# Working through a minibinder interface on a Rhodanobacter amidohydrolase

The binder covers a mostly helical surface of its target, an amidohydrolase from an unclassified Rhodanobacter (the sequence may be a single domain). Aromatic and aliphatic side chains from the helices and a terminal loop form a hydrophobic patch bordered by charged residues. All structures and binding outcomes here come from computation, not experiment.

Target sequence: MFATREELQRRLIKLEANMPWLVKEYPDKAHFYPEFSSYADEITGKASPEDVEWATSELSRILIKFGVVDDFAP

Starting 94-residue minibinder: REELREKAREYKEEFRELAREVFEDLKENGDEAVEEGLDELDDFMEKAVDELIEEYGLKRPSRPFFFKRNDGNFEQLVFRFIIEFALYLNELIR

Structure prediction before any mutation:
């Protein structure tokens, strides 16, 4: 059962909105990266094959925006 | 079907826990721990994929398992392993 792109977009917007808090709560990368990955899997795990590439690209954009990575090409 | 998804979720969770340990080793031991930590992650991924394929008769996806090594940013490399493993398993069990 795949989520719609609209639902995935909503989840991505919510994750993006929470990024300042997530970065502050987990200043140690050892905890930040697994936590972020858990949220990311909830999004990409529900994505159709057509939406997975788009969702992954959106996750990369979010990571770059908040300075977590400087380049995160899949 | 449900059992397969549950097993895949368990592997993803175990991998994230293993990765956390690798991150901690990197903090304590620096660059000396990098190759060993990456080897542990790679071995876990290979074993988990092989076990799922064998137990459930799955077909190996065409998705590549490798990605390019970062220039000295090993924390980011481990992070990429976490993301890529989850994506690979999601495709495998689809």
């Amino acid at each position: 059962m795949f989520a719609t792109r609209e639902e995935l977009q909503r989840r991505l917007i919510k994750l993006e909105a929470n990024m300042p808090w997530l970065v502050k709560e987990y200043p140690d990368k050892a905890h930040f990266y697994p936590e972020f990955s858990s949220y990311a899997d909830e999004i990409t795990g529900k994505a159709s094959p057509e939406d997975v590439e788009w969702a992954t690209s959106e996750l990369s954009r979010i990571l770059i925006k908040f300075g977590v990575v400087d380049d995160f090409a899949p | 079907r449900e059992e397969l998804r549950e097993k895949a979720r368990e592997y993803k969770e175990e991998f994230r826990e293993l990765a956390r340990e690798v991150f901690e080793d990197l903090k304590e031991n620096g660059d000396e721990a990098v190759e060993e930590g990456l080897d542990e992650l790679d071995d876990f991924m290979e074993k988990a994929v092989d076990e799922l394929i064998e137990e459930y008769g799955l077909k190996r996806p065409s998705r590549p398992f490798f990605f390019k090594r970062n220039d000295g940013n090993f924390e980011q490399l481990v992070f990429r392993f976490i993301i890529e493993f989850a994506l690979y398993l999601n495709e495998l069990i689809r």

Binder helix 3 lays F79, I82 and I83 across the region around target Y33, S37 and F72. From helix 1, binder K12 and K27 form salt bridges with target D41 and D28, respectively. Substitutions always refer to the binder, and each candidate is made from and compared with the best design so far.

## Candidate 1

K12Q + Q76I + L87Q is predicted to be strongly deleterious. No reliable pose emerges. Q12 lacks the charge that paired with target D41, Q87 puts a polar group where leucine touched target T44, and I76 replaces the glutamine against target V69. Any of these could contribute.

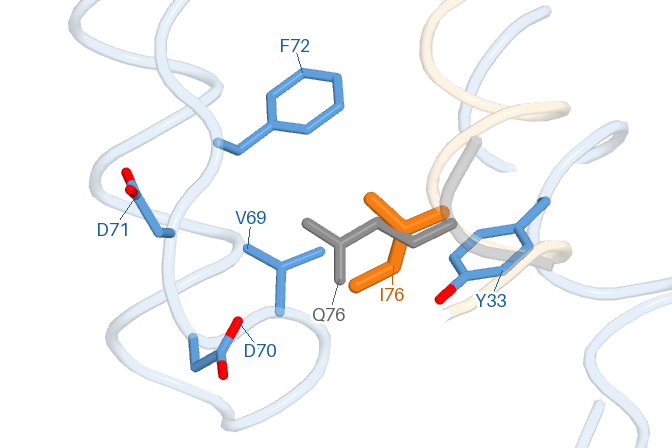
Q76I overlaid on the earlier pose near target V69 and F72, with the old side chain gray, the new one orange and target residues blue. Dashes in these pictures mark polar contacts in a single prediction; the text counts only contacts that most of the models share.

## Candidate 2

K12R + F79L + N90Y gives a large predicted loss. Arginine keeps the charge facing target D41, but tyrosine replaces the compact asparagine that hydrogen-bonded to it. Leucine shrinks a side chain that touched target Y33, F36, L63, V69 and F72. The pose is too uncertain to separate these effects.

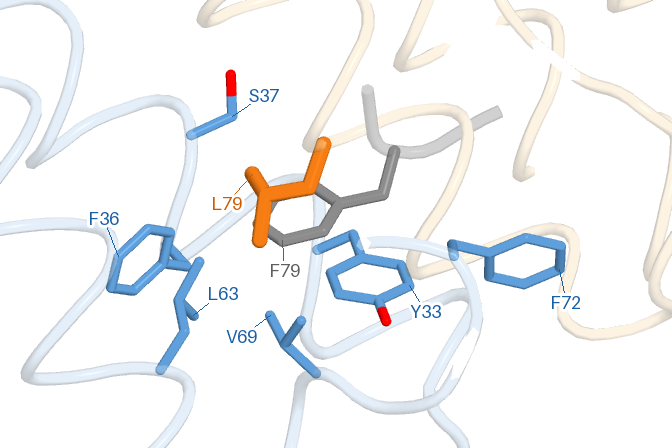
F79L among target Y33, F36, L63 and F72.

## Candidate 3

With R16Q + R20L + E75D, the design is predicted to bind much more weakly. Both arginines lay against target P34, and binder E75 against target K29. Shorter side chains may not reach, and losing two positive charges may be unfavorable near an acidic target, though no dependable pose confirms this.

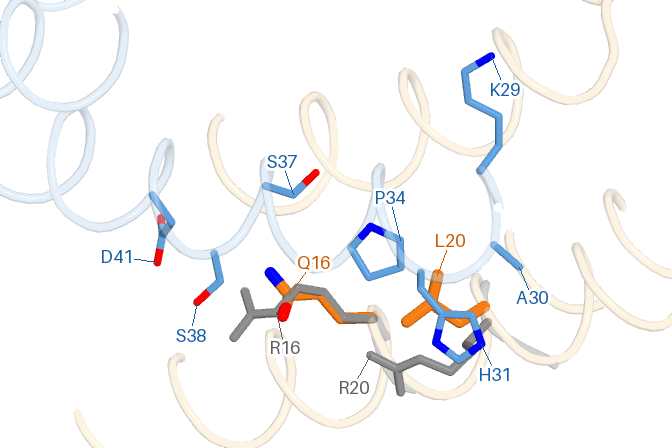
R16Q + R20L overlaid on the earlier pose near target P34 and S38.

## Candidate 4

R80Y + R94F is expected to hurt badly. Binder R80 touched target F72 and hydrogen-bonded to the target A73 backbone, while binder R94 rested on target F2 and P49. Rigid rings may be poor replacements for these flexible, charged chains, and the binder's placement becomes uncertain.

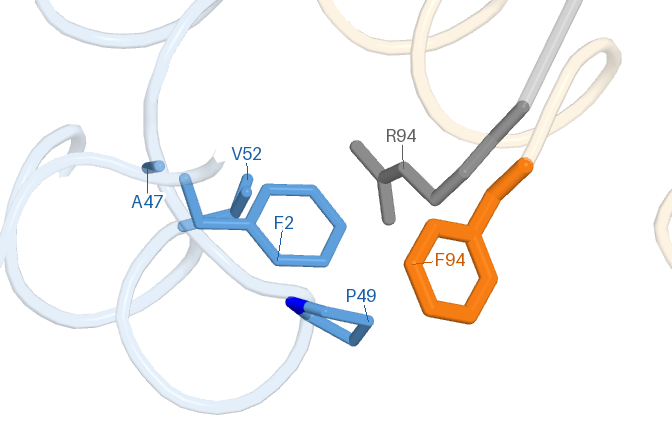
R94F near target F2 and P49.

## Candidate 5

For R20Q + F79Q + R80K, the prediction is a large loss. Glutamine at binder position 79 would bring an amide into the hydrophobic patch, a plausible penalty. The arginines touching target P34 and F72 also change, and no trustworthy structure points to one cause.

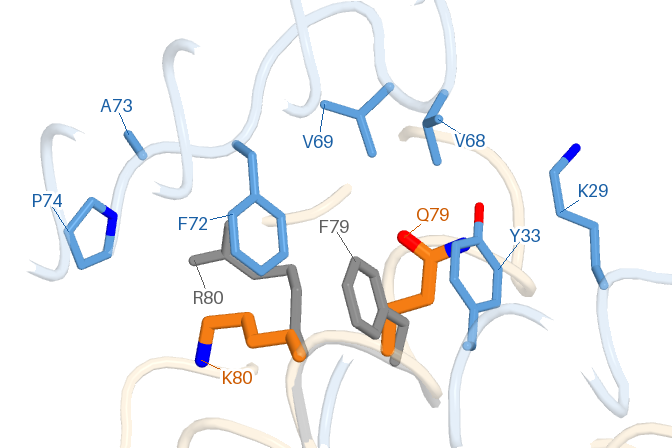
F79Q + R80K overlaid on the earlier pose near target Y33, F72 and A73.

## Candidate 6

F23V + F79V is predicted to weaken binding greatly. Both binder phenylalanines touched target Y33, with F23 also covering target A30 and P34. Two short valines probably leave too much of this surface uncovered, and no convincing complex is found.

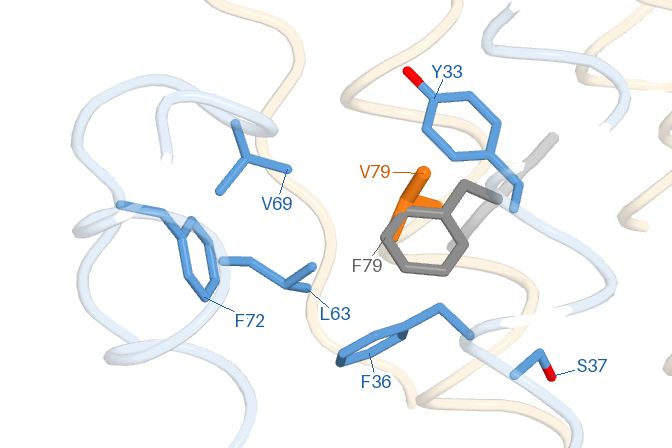
F79V among target Y33, F36, L63 and F72.

## Candidate 7

R9E + I82L is predicted to be beneficial. Binder I82 touched target P34 and S37, whereas L82 touches target Y33 and P34, so leucine's different branching may suit the aromatic neighbor. Binder E75 gains a salt bridge with target K29, and binder A86 meets target D41.

Binder R9 had no steady contact. Now binder E9 sits near target D41 and binder E24 near target D28, like-charge pairings that do not explain a gain. Both substitutions are carried forward, their separate effects unknown.

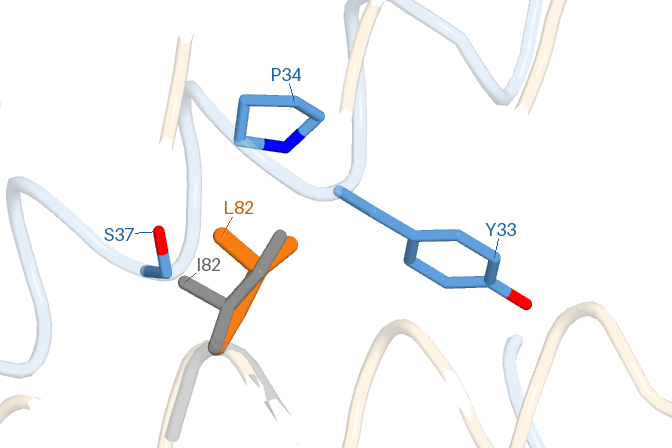
I82L beside target Y33, P34 and S37.

## Candidate 8

K27R + L82I brings a large predicted loss. The pose becomes unreliable. Restoring isoleucine may give up the contact with target Y33, but the starting design docked with I82. Suspicion therefore also falls on arginine, whose bulkier tip may pair less well with target D28.

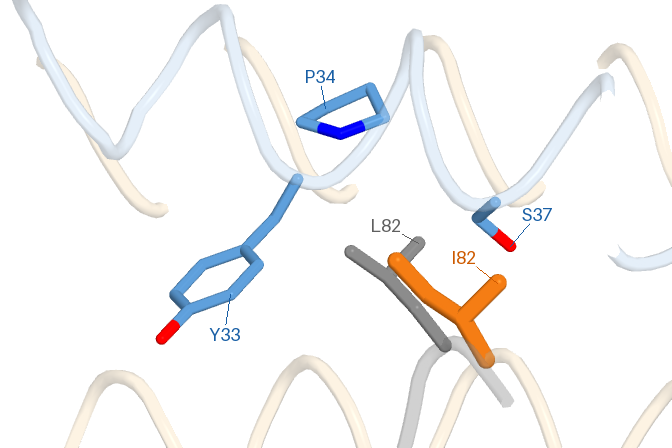
L82I beside target Y33, P34 and S37.

## Candidate 9

R16Q + E24P is expected to hurt. The binder adopts a different pose, in which neither new residue steadily touches the target. The like-charge pairing with target D28 disappears, but so does the arginine's packing against target P34 and S38. Proline may also distort helix 1.

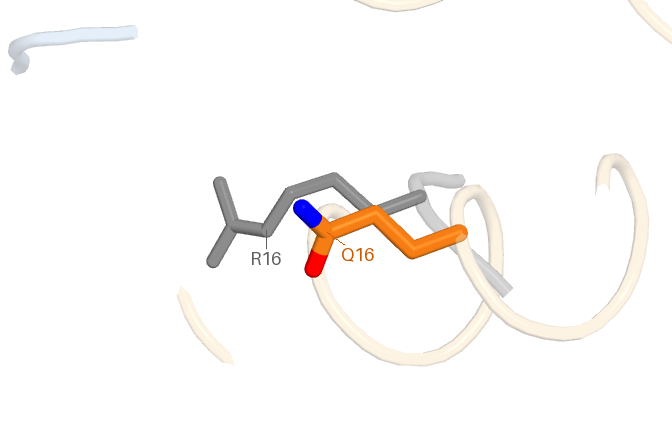
R16Q with the old binder overlaid on the new pose, and no target residue close enough to draw.

## Candidate 10

With F79L + I83M + E84D, the design is predicted to bind more tightly. Binder L79 keeps target Y33, L63 and F72 but releases target F36 and V69. The longer, flexible binder M83 retains target S37 and F72 and adds target F36, A40 and L59. Binder D84 loses glutamate's contact with target P74.

Methionine may fill space that the smaller leucine opens, which could explain why F79L fares differently here than in candidate 2. All three substitutions enter the best design so far.

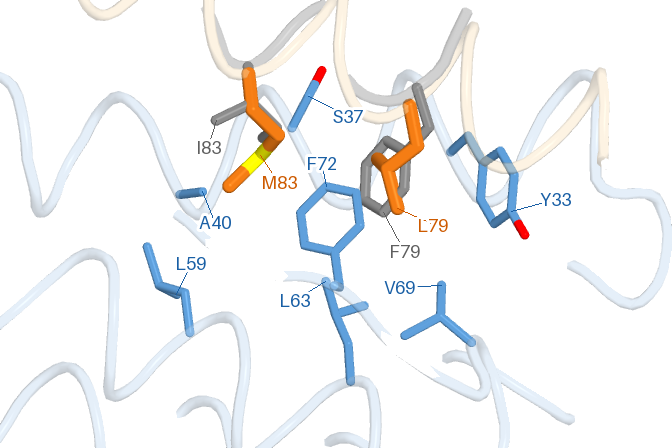
F79L + I83M among target Y33, A40, L59, L63 and F72.

## Candidate 11

R16Y + R94M is predicted to be highly deleterious. Binder R16 lay along target P34 and S38, and binder R94 against target F2 and P49. Both replacements offer nonpolar surface, yet no reliable pose remains, suggesting that arginine's reach or charge matters at one or both sites.

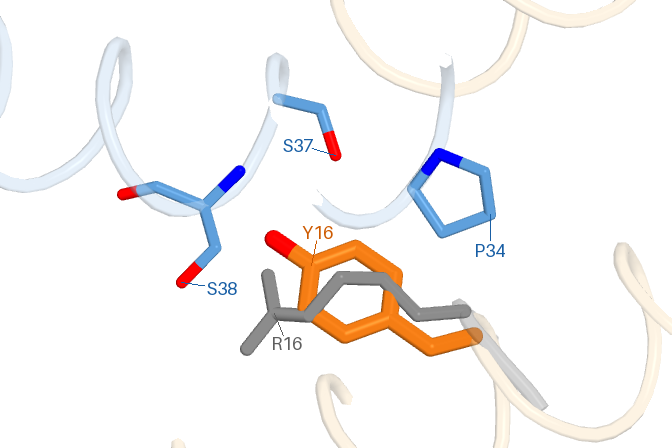
R16Y overlaid on the earlier pose near target P34, S37 and S38.

## Candidate 12

R20K + E75A + L79F produces a large predicted loss. Binder K20 gains a salt bridge with target E35, while binder A75 loses the one with target K29 and touches target Y33 instead. The restored F79 reaches target F36 but misses target F72, as binder R80 now does. Binder F23 also leaves target K29 and Y33. Phenylalanine may fit poorly beside binder M83, although the lost salt bridge could matter too.

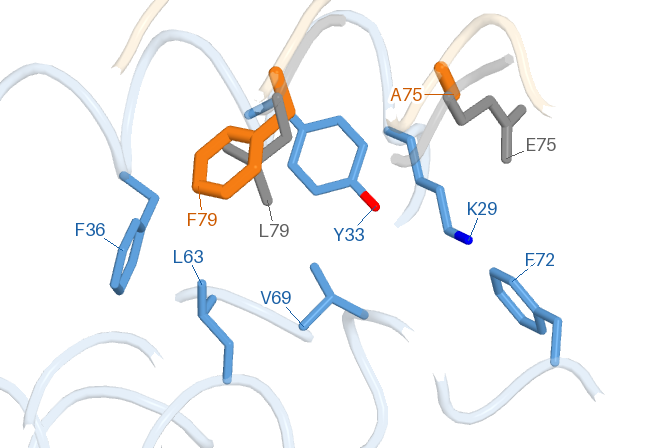
E75A + L79F near target K29, Y33, F36 and F72.

## Candidate 13

R16I + D71I is expected to hurt considerably. Binder D71, a loop residue, had no steady target contact, so contacts cannot explain its role. Short, branched isoleucine may fail to reproduce the arginine's packing against target P34 and S38, but the pose is unresolved.

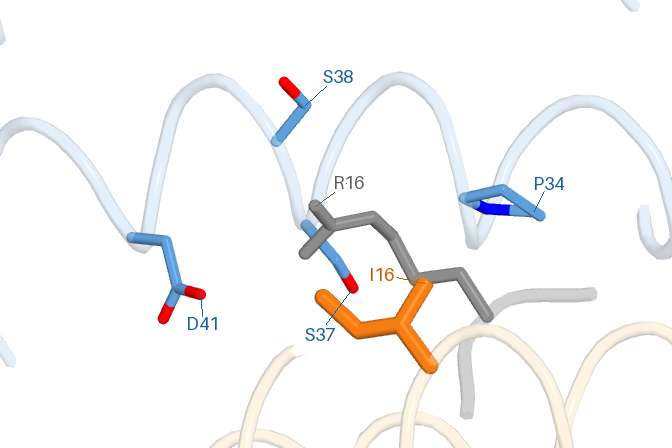
R16I near target P34, S37 and S38.

## Candidate 14

E75F + A86L is predicted to be neutral. Binder F75 trades the salt bridge with target K29 for contact with target Y33, and binder L86 touches target S37 as well as D41. Elsewhere, binder F23 gains target P34 while binder L79 loses target L63. Such shifts may cancel, and neither substitution is kept.

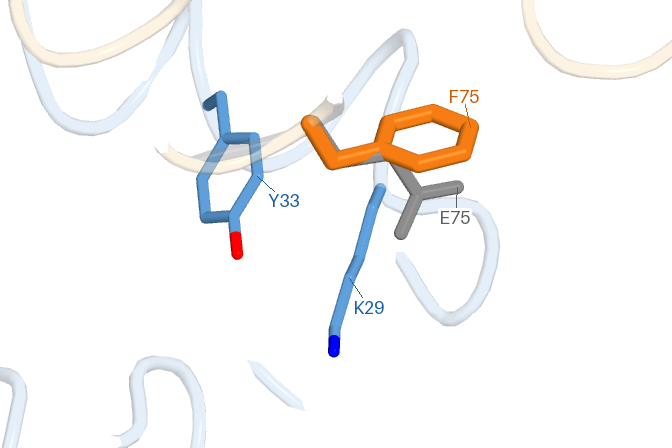
E75F beside target K29 and Y33.

## Candidate 15

K12F + K27H + L87S leaves a design predicted to bind far more weakly. It removes both lysines that bridged to target D41 and D28, along with the leucine against target T44. Losing several separate anchors plausibly explains why the binder finds no clear placement.

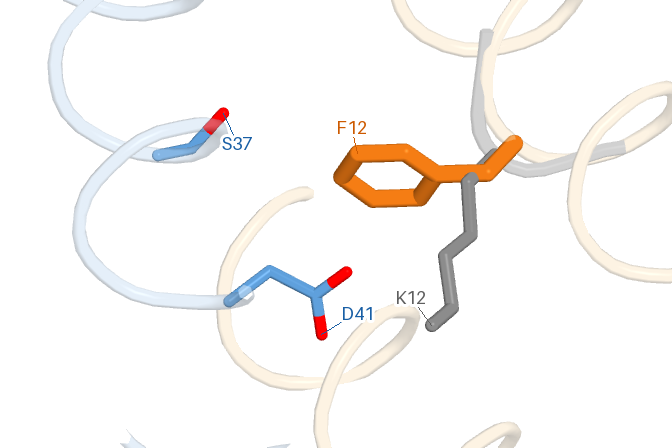
K12F overlaid on the earlier pose near target S37 and D41.

## Candidate 16

For E75D + L79R + A86L, a steep loss is predicted. No dependable pose is available, but L79R is the likeliest cause, since it would push a charge among target Y33, L63 and F72. A86L was tolerated in candidate 14, while the shorter D75 might struggle to reach target K29.

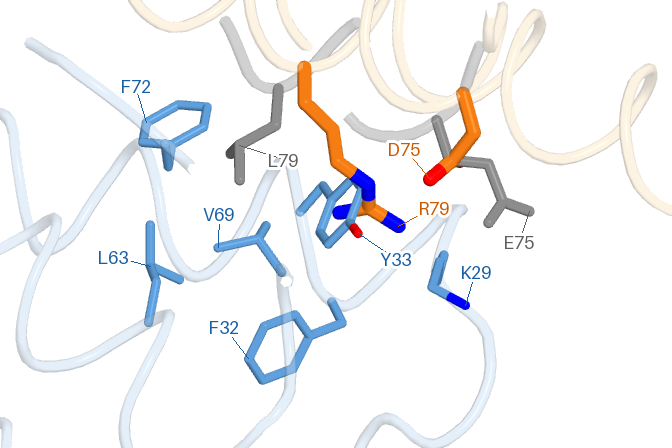
E75D + L79R overlaid on the earlier pose near target K29, Y33, L63 and F72.

## Candidate 17

K12E + E24I is predicted to be severely deleterious. Isoleucine removes an acid near target D28, but glutamate replaces the salt-bridge partner of target D41 with a like charge. That repulsion may outweigh any relief, although the new geometry is uncertain.

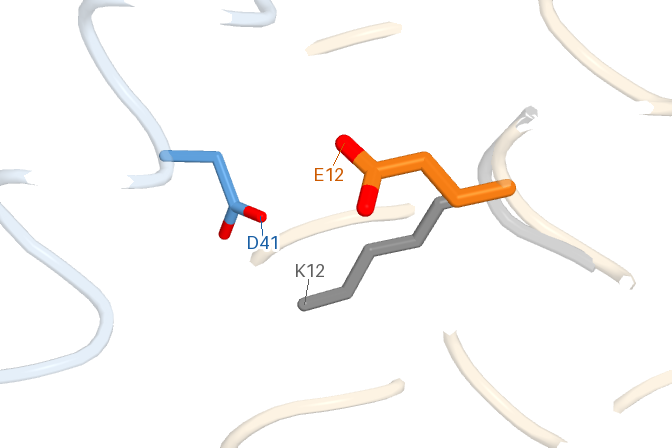
K12E overlaid on the earlier pose beside target D41.

## Candidate 18

P64M + A86N is expected to help. Binder N86 keeps alanine's contact with target D41 and adds a hydrogen bond to the target S37 backbone, which a methyl side chain cannot make. Binder R20 gains a salt bridge with target E35.

Binder position 64 has no steady target contact before or after, yet nearby binder F67 now meets target T56 and F72. Removing proline may let this loop settle differently. Both substitutions are kept, and either could drive the gain.

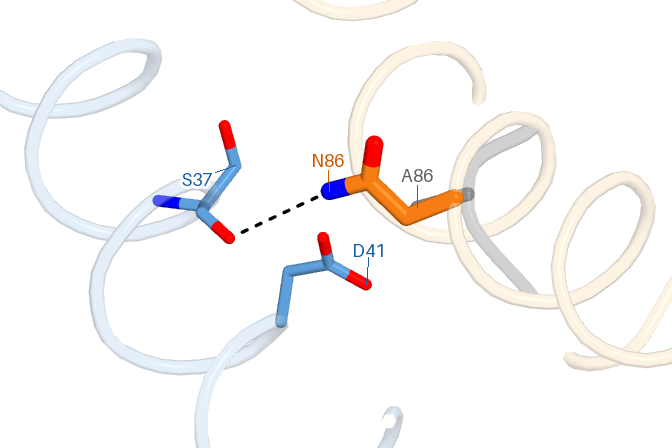
A86N beside target S37 and D41.

## Candidate 19

K12T + F23M + Q76P gives a large predicted loss. Threonine cannot preserve the salt bridge with target D41, and methionine replaces the ring on target A30. Binder Q76 touched target V69 and hydrogen-bonded to the backbone of target D70 and D71. Proline cannot donate those bonds and may disturb helix 3. No credible pose results.

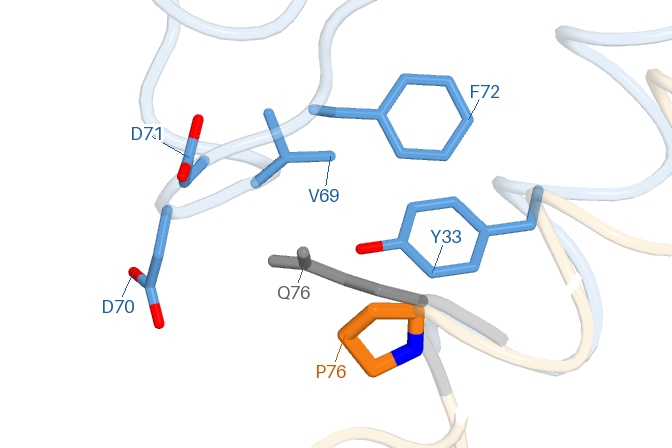
Q76P overlaid on the earlier pose near target V69, D70 and D71.

## The resulting design

Candidate 18 is the best overall. It carries R9E + P64M + F79L + I82L + I83M + E84D + A86N and is predicted to bind much more tightly than the starting design, with a confidently modelled interface.

Final sequence: REELREKAEEYKEEFRELAREVFEDLKENGDEAVEEGLDELDDFMEKAVDELIEEYGLKRPSRMFFFKRNDGNFEQLVLRFLMDFNLYLNELIR

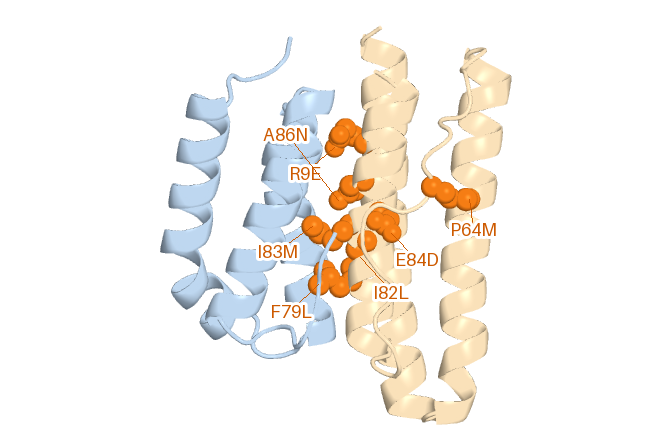
The final complex, with the target pale blue, the binder pale orange and side chains that differ from the start as orange spheres.

## What this target wants from a binder

The predictions favor a hydrophobic center on helix 3, with binder L79, L82 and M83 covering target Y33, P34, F36, A40 and F72. Their combined fit seems to matter more than size alone. Binder F23, F67 and L87 extend the nonpolar contact.

Around this center, the favored design pairs opposite charges: binder K12 with target D41, binder R20 with target E35, binder K27 with target D28, and binder E75 with target K29. The last pairing appears replaceable when packing is added. Amides at binder Q76, N86 and N90 supply hydrogen bonds, while the long binder arginines R16, R80 and R94 lie against the surface.

The predictions argue against polar or charged residues at binder position 79, shrinking positions 23 and 79 together, and prolines in the contacting helices. Every candidate that replaced binder K12, R16 or K27 also brought a predicted loss. Because substitutions always came in groups, these preferences for individual positions remain inferences.